# A minibinder on the sheet of a ribonuclease P protein

A tyrosine lies on an exposed β-sheet of the ribonuclease P protein component from Clostridia, offering a ring to pack against and a hydroxyl for hydrogen bonding. Small and aliphatic residues surround it, with lysines and arginines toward the rim. This is the site of a 63-residue minibinder.

Target sequence: MKATAISENHLYKKAYAKGQKAFGRHIVVYVLTDYHAARLARANPLKKKINRIGLAVSKKMGGAVVRSRIKRIIRAAYRKLETENEIKKGFLVVIAAKQSAAAVKSGDIYDDLLYAFGKLKMICPGEQK

Starting binder: GNDDDEDDKISEEEMIAMVAFFVTLAKDGMSEDELSFLIAEIAGSVSQAKKIKKGVKEALAAQ

Predicted complex (target, then binder):
């Protein structure tokens, strides 16, 4: 199996091309199509697609209090992004903090998210600045 | 479970994509504990989460 994983490098390259990431100054956003949600939507078209959001804050950034604060400002920024924009649904989304996130405010994270989601084409047209 | 049913076979390309997704996160510095937590939160079931974790562990060990 380990040799098979190496010999399947072209499959991993295609998978990486389907999953995308974008860099902000203080966070990285990773997205992947949620194929499980797509199957459920085909089986029952009345079900609405959602995004599955994960937040990642490394232990390197500090203790539990520091990491909890970073998660809190990311969640606040993401709520604002959803409120002010129409975000595409049906994706797995991970927002990972860079080390510099410990020193910034929710508004700085919002600017990063807006930029990253725009680069990933995750913002629906029609409500741009 | 069943290798040929919707848990495993239908998900093969999707499983590879999800494994690659989390391997990218690991290579970008995410810890095993954080990966485990995210996989559990994002996977659609405990069975899928276990398969993804196994695949990520195997892919990282092959490096």
């Amino acid at each position: 199996m380990k040799a098979t994983a190496i010999s399947e490098n072209h499959l991993y390259k295609k998978a990486y091309a389907k999953g995308q990431k974008a860099f902000g100054r203080h966070i990285v956003v990773y997205v992947l199509t949620d194929y499980h949600a797509a199957r459920l939507a085909r089986a029952n078209p009345l079900k609405k697609k959602i995004n599955r959001i994960g937040l990642a804050v490394s232990k390197k950034m500090g203790g539990a209090v520091v990491r909890s604060r970073i998660k809190r400002i990311i969640r606040a920024a993401y709520r604002k992004l959803e409120t002010e924009n129409e975000i595409k649904k049906g994706f797995l989304v991970v927002i990972a903090a860079k080390q510099s996130a410990a020193a910034v405010k929710s508004g700085d994270i919002y600017d990063d998210l807006l930029y990253a989601f725009g680069k990933l084409k995750m913002i629906c047209p029609g409500e741009q600045k | 479970g069943n290798d040929d049913d919707e848990d495993d076979k239908i998900s093969e390309e999707e499983m590879i994509a999800m494994v690659a997704f989390f391997v990218t996160l690991a290579k970008d510095g995410m810890s095993e504990d954080e990966l485990s937590f995210l996989i559990a939160e994002i996977a659609g079931s405990v069975s899928q989460a276990k398969k993804i974790k196994k695949g990520v562990k195997e892919a990282l060990a092959a490096q």

All structures here are predictions, and each verdict on binding is computed from them, not measured.

The binder lays two helices across the sheet. The first faces the target's Tyr30, Leu32 and Val94, and the second covers its Gly54, Ala56 and Leu92. Each trial makes one mutation in the best design so far.

## Glutamate in place of Ser31

With glutamate in place of the binder's Ser31, predicted affinity is about the same. This loop serine has no stable partner, whereas glutamate forms a salt bridge with the target's Lys60. The binder's Glu14 also pairs with target Arg39. Exposed charges are already well solvated, which may explain the lack of benefit. Serine stays.

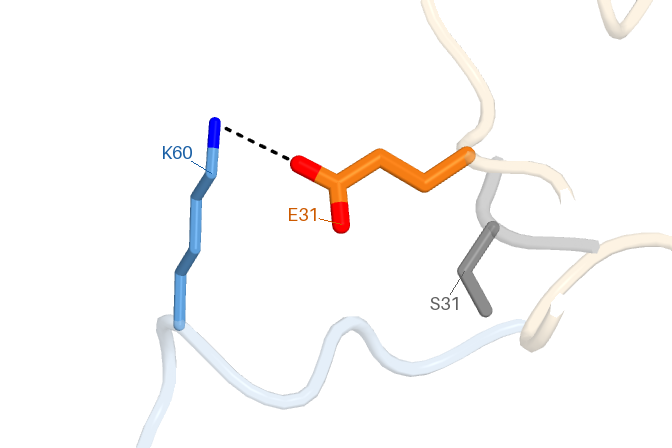
Glutamate in place of Ser31 beside target Lys60, with the old side chain gray, the new one orange and target residues blue. These views use one predicted model apiece and draw its polar contacts as dashes; only those that persist from model to model count as bonds in the text.

## Glutamate in place of Gly44

Glutamate in place of the binder's Gly44, another loop residue, leaves predicted binding essentially unchanged. Glycine makes no lasting contact. Glutamate packs against and hydrogen-bonds to the target's His36 and pairs with its Arg39, while binder Ala17 loses touch with target Leu32. The mutation is not kept.

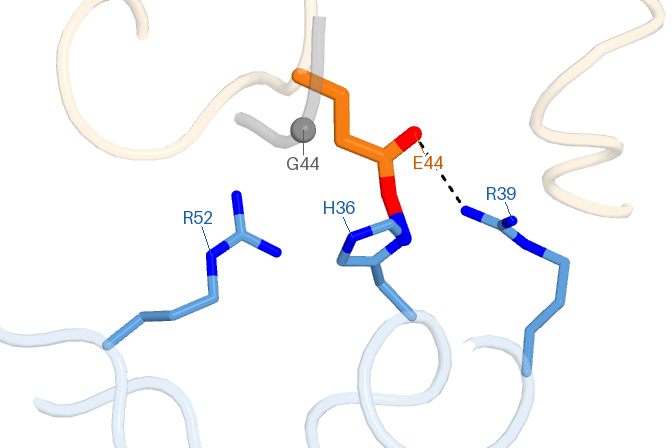
Glutamate in place of Gly44, with target His36, Arg39 and Arg52.

## Methionine in place of Leu25

With methionine in place of Leu25, in the first helix, the binder is predicted to bind more tightly. Both side chains rest on the target's Tyr30 and Val94, so the flexible, unbranched methionine may simply fit that surface better. Elsewhere, binder Phe21 reaches target Leu92 and binder Glu13 pairs with target Lys18, while binder Ala17 leaves target Leu32. This becomes the best design so far.

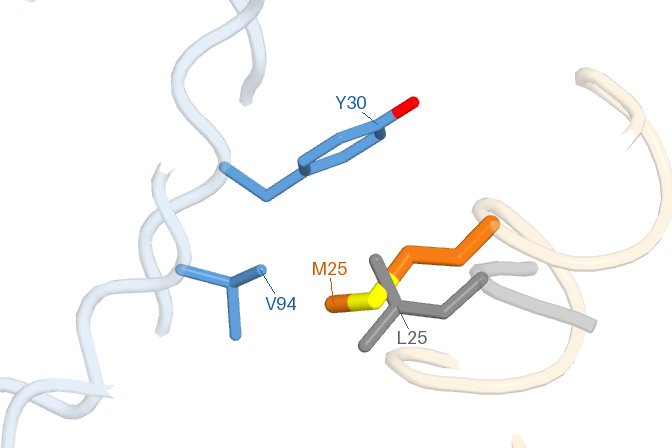
Methionine in place of Leu25, with target Tyr30 and Val94.

## Methionine in place of Thr24

Methionine in place of the neighboring Thr24 raises predicted affinity. Threonine touches the target's Lys21 and Tyr30, and methionine keeps both while extending to Gly19. Glycine leaves the backbone exposed, and a long nonpolar chain is plausibly suited to covering it. The pose shifts, binder Lys9 gains a backbone hydrogen bond with target Arg39, and the salt bridge from binder Glu13 to target Lys18 disappears. Met24 is carried forward with Met25.

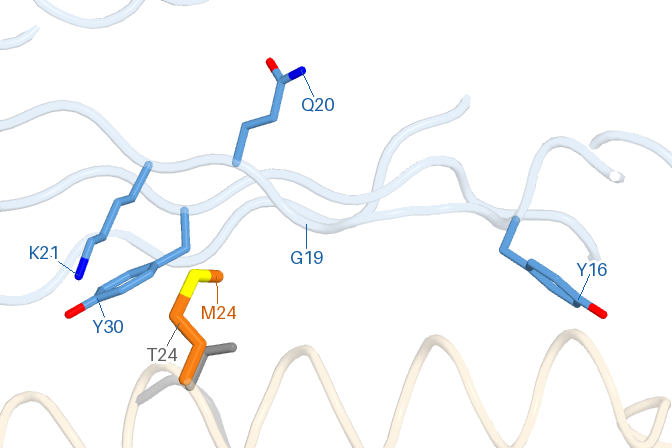
Methionine in place of Thr24, with target Tyr16, Gly19, Gln20, Lys21 and Tyr30.

## Tyrosine in place of Met24

Predicted affinity is lower with tyrosine in place of the binder's new Met24. The ring holds on to the target's Tyr30 but gives up Gly19 and Lys21. The binder moves, bringing its Met30 against target Tyr30. A rigid ring apparently cannot follow this surface as methionine does, and Met24 remains.

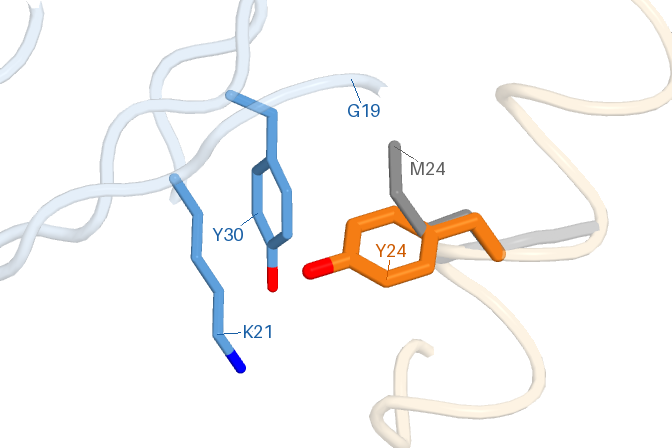
Tyrosine in place of Met24 near target Gly19, Lys21 and Tyr30, with the old binder superimposed on the new pose.

## Tyrosine in place of Glu14

Tyrosine in place of Glu14, early in the binder's first helix, makes little difference to predicted affinity. Glutamate packs against the target's Tyr35 and pairs with Arg39, but sits close to the like charge of Asp34. Tyrosine packs against Tyr35 and His36 and hydrogen-bonds to Arg52, while binder Lys9 loses its bond with Arg39. Gains and losses seem to cancel, and glutamate is retained.

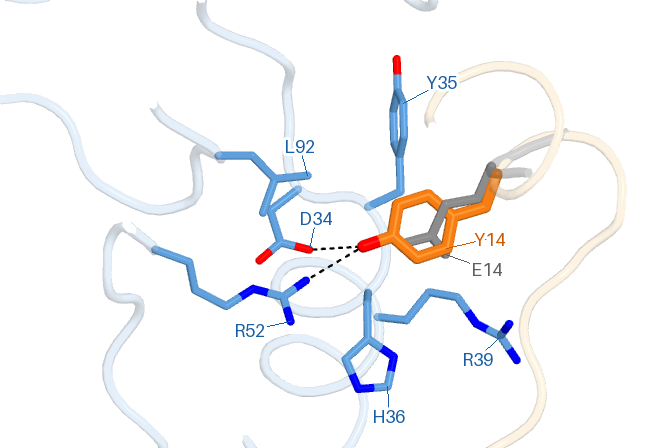
Tyrosine in place of Glu14, with target Asp34, Tyr35, His36, Arg39, Arg52 and Leu92.

## Isoleucine in place of Ala17

With isoleucine in place of its Ala17, the binder is predicted to bind far more weakly. This first-helix alanine only grazes the target's Ala17 and Leu32. Isoleucine packs against target Leu32 and Tyr35, but the pose changes and binder Met24 comes away from target Tyr30. The branched side chain probably acts as a wedge, gaining local contact at the expense of the fit farther along the helix. Alanine stays.

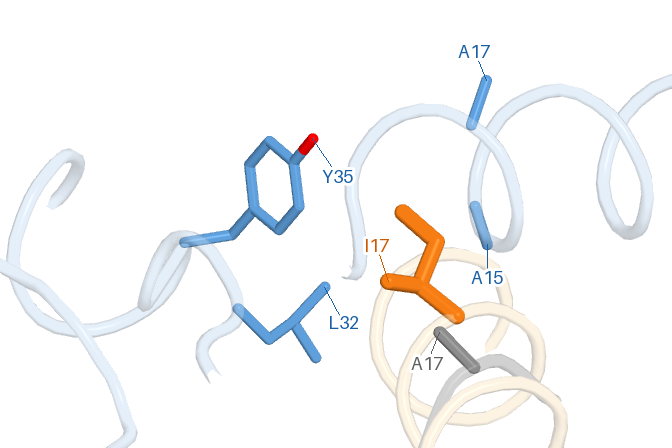
Isoleucine in place of binder Ala17, with target Ala15, Ala17, Leu32 and Tyr35.

## Leucine in place of Phe21

Leucine in place of Phe21, in the binder's first helix, lowers predicted affinity sharply. The phenyl ring spans the target's Tyr30, Val31, Leu32, Leu92 and Val94, of which leucine reaches only Tyr30 and Leu32. The binder resettles, picking up contacts with target Leu11, Ala15 and His36 but losing the bonds from its Lys9 and Glu14 to target Arg39. A hydrophobic side chain evidently needs breadth to cover this patch, and Phe21 is kept.

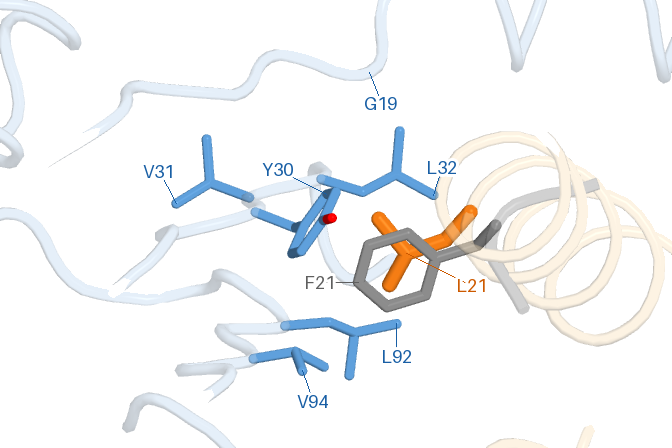
Leucine in place of Phe21, with target Gly19, Tyr30, Val31, Leu32, Leu92 and Val94.

## Phenylalanine in place of Leu38

The binder is predicted to bind much more weakly with phenylalanine in place of Leu38, in its second helix. Both residues lie against the target's Gly54, Leu55, Ala56 and Val94, and the only loss is between binder Met24 and target Gly19. The contacts do not explain so large a drop, though a ring may be too bulky this close to the strand. Leucine remains.

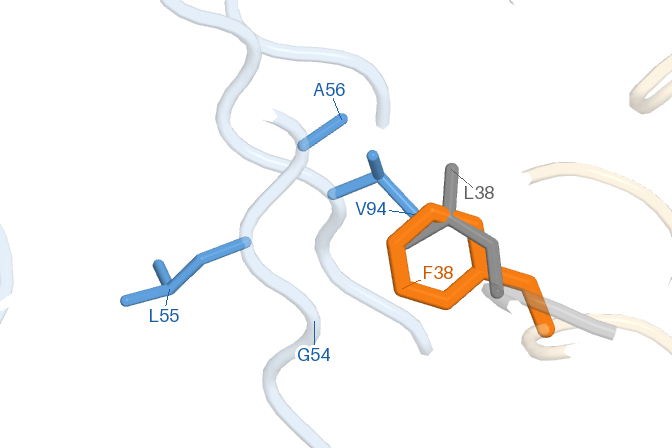
Phenylalanine in place of Leu38, with target Gly54, Leu55, Ala56 and Val94.

## Histidine in place of Met24

Histidine in place of the binder's Met24 gives a lower predicted affinity. It touches the target's Lys21 but misses Gly19 and Tyr30, and a new contact between binder Glu14 and target His36 does not compensate. Like threonine and tyrosine, histidine covers only part of the surface that methionine spans, which suggests that reach and flexibility both matter. Methionine stays.

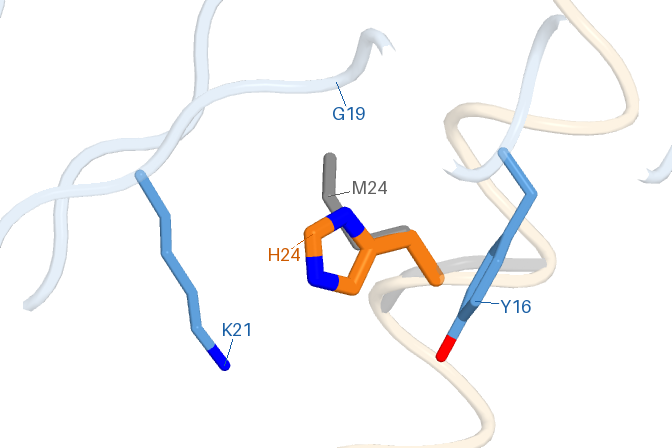
Histidine in place of Met24 near target Tyr16, Gly19 and Lys21, with the old binder superimposed on the new pose.

## Tyrosine in place of Asp7

Predicted affinity hardly moves with tyrosine in place of Asp7, in the binder's N-terminal loop. Aspartate brushes the target's His36 and Arg39, and tyrosine brushes only Arg39. Although the pose shifts, the ring finds no surface to settle on, and the mutation is set aside.

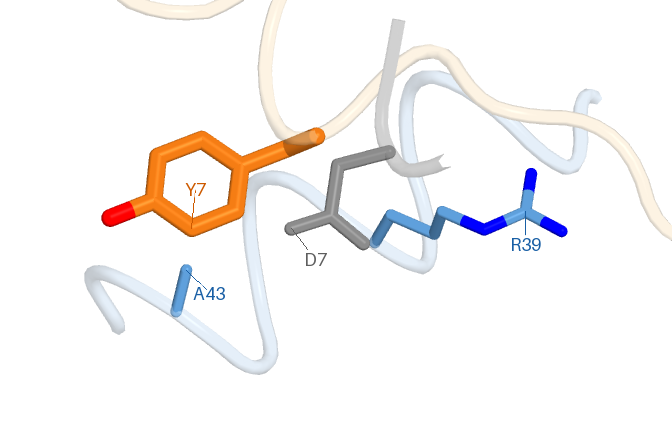
Tyrosine in place of Asp7, with target Arg39 and Ala43.

## Glutamine in place of Asp28

With glutamine in place of the binder's Asp28, predicted affinity is far lower, and the variant cannot be placed reliably on the target. From the end of the first helix, aspartate forms a salt bridge with the target's Lys21 and a hydrogen bond with Tyr30. Glutamine can hydrogen-bond but is longer and uncharged, so the short carboxylate probably helps fix the binder's position. Asp28 is retained.

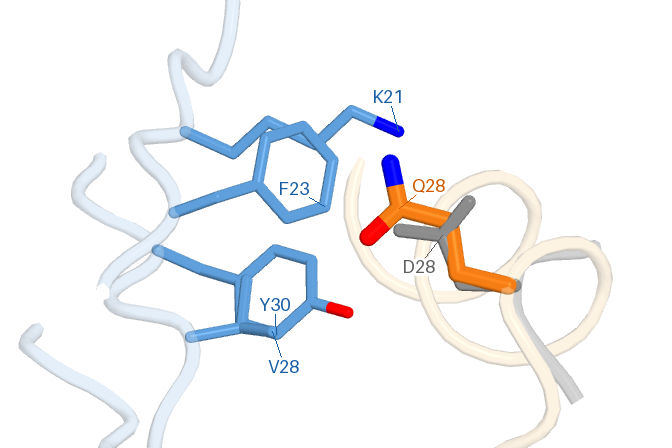
Glutamine in place of Asp28 near target Lys21, Phe23, Val28 and Tyr30, with the variant overlaid on the earlier design's pose.

## Phenylalanine in place of Ile42

Phenylalanine in place of Ile42, in the binder's second helix, yields a design predicted to bind more tightly. Isoleucine packs against the target's Leu92 and makes a backbone hydrogen bond with Arg52. Phenylalanine preserves both and spreads onto Arg52, Ile53 and Val94. This part of the sheet appears to have room for a broad ring, which would bury more nonpolar surface. Phe42 joins the two methionines in the best design so far.

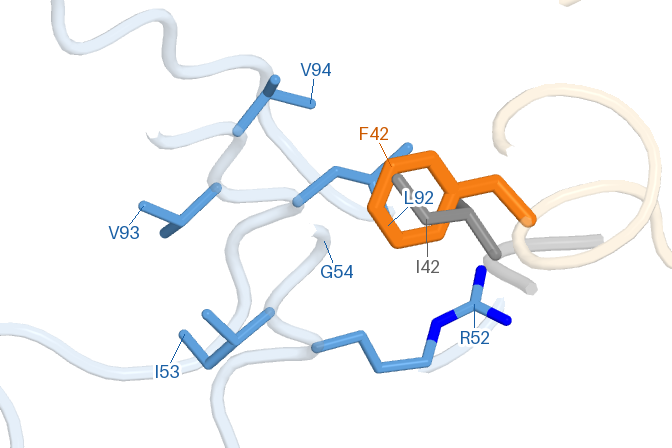
Phenylalanine in place of Ile42, with target Arg52, Ile53, Gly54, Leu92, Val93 and Val94.

## Glycine in place of Lys9

Glycine in place of the binder's Lys9 has no clear effect on predicted binding. Either residue makes only glancing contact with the target's Arg39, so the side chain at this loop position seems to contribute little. Lysine stays.

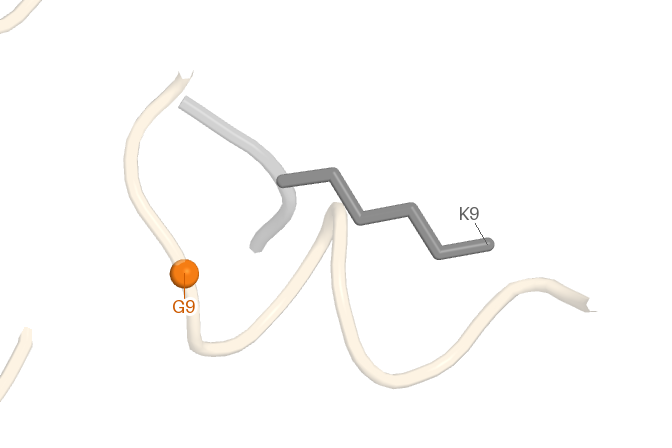
Glycine in place of Lys9, with no target residue near enough to be drawn.

## Aspartate in place of Phe21

Predicted affinity falls steeply with aspartate in place of the binder's Phe21, and the modelled pose is too uncertain to assign new contacts. The ring it replaces covers the target's Tyr30, Val31, Leu32 and Val94. Aspartate is even smaller than leucine, and burying its charge on this nonpolar patch would likely be costly. Phenylalanine remains.

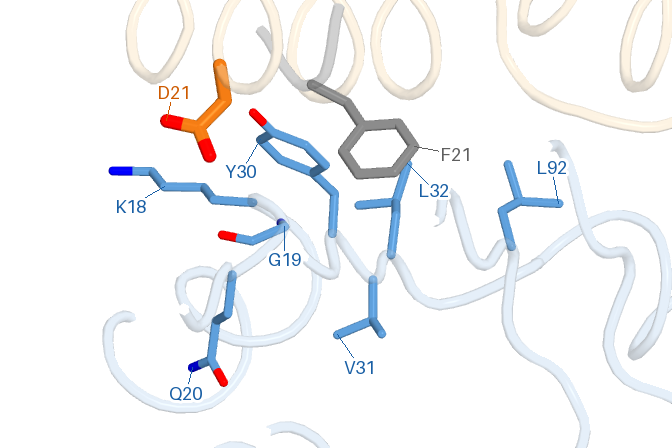
Aspartate in place of Phe21 near target Tyr30, Val31, Leu32 and Leu92, with the variant overlaid on the earlier design's pose.

## Tryptophan in place of Leu38

With tryptophan in place of Leu38, the binder is predicted to bind far more weakly. Leucine here touches the target's Gly54 and Val94, and tryptophan adds Leu55. The pose shifts, and binder Glu41 gains a backbone hydrogen bond with target Arg52 while binder Phe42 loses target Ile53. Together with the phenylalanine result, this suggests too little space for an aromatic ring at position 38. Leucine is kept.

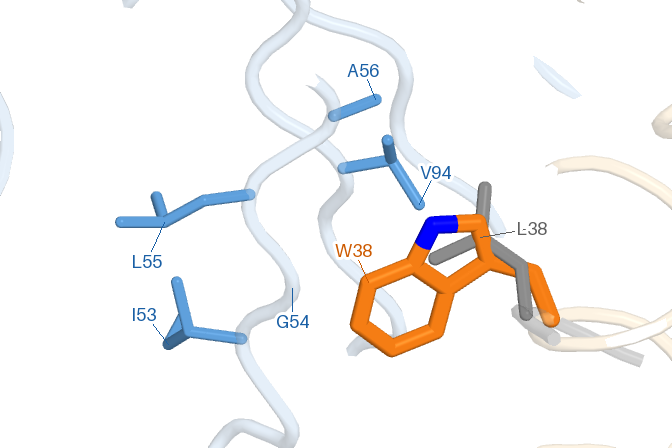
Tryptophan in place of Leu38, with target Ile53, Gly54, Leu55, Ala56 and Val94.

## The final design

The best design overall carries methionine in place of Thr24, methionine in place of Leu25 and phenylalanine in place of Ile42. It is predicted to bind far more tightly than the starting binder, and its interface is modelled with confidence.

Final sequence: GNDDDEDDKISEEEMIAMVAFFVMMAKDGMSEDELSFLIAEFAGSVSQAKKIKKGVKEALAAQ

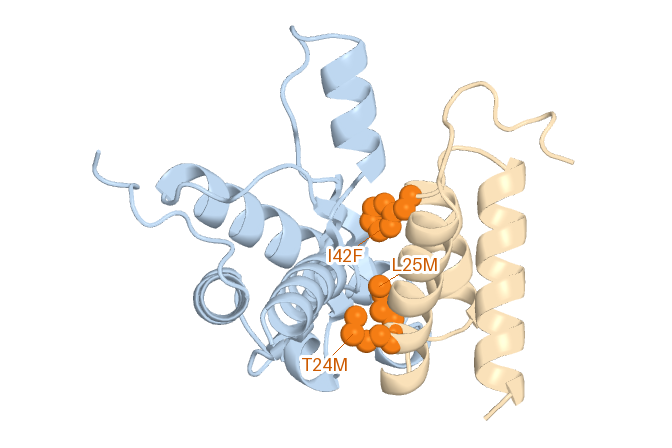
The final complex, with the target pale blue, the binder pale orange and the side chains that differ from the start as orange spheres.

## What this target wants from a binder

The predictions favor nonpolar side chains matched in shape to each part of the sheet. Broad rings suit binder position 21, over the target's Tyr30, Val31, Leu32 and Val94, and position 42, over its Arg52, Ile53, Leu92 and Val94. Flexible methionines suit position 24, across target Gly19, Lys21 and Tyr30, and position 25, against Tyr30 and Val94. They also favor keeping aspartate at 28, where it engages target Lys21 and Tyr30, along with a small residue at 17 and leucine at 38.

The changes to avoid, by these predictions, are added bulk at 17, rings at 24 or 38, a smaller or charged residue at 21, and a neutral amide at 28. The mutations tried at the peripheral positions 7, 9, 14, 31 and 44 leave predicted affinity about the same, even when they add a salt bridge. The computed gains come from fitting the sheet around the target's Tyr30 and Val94.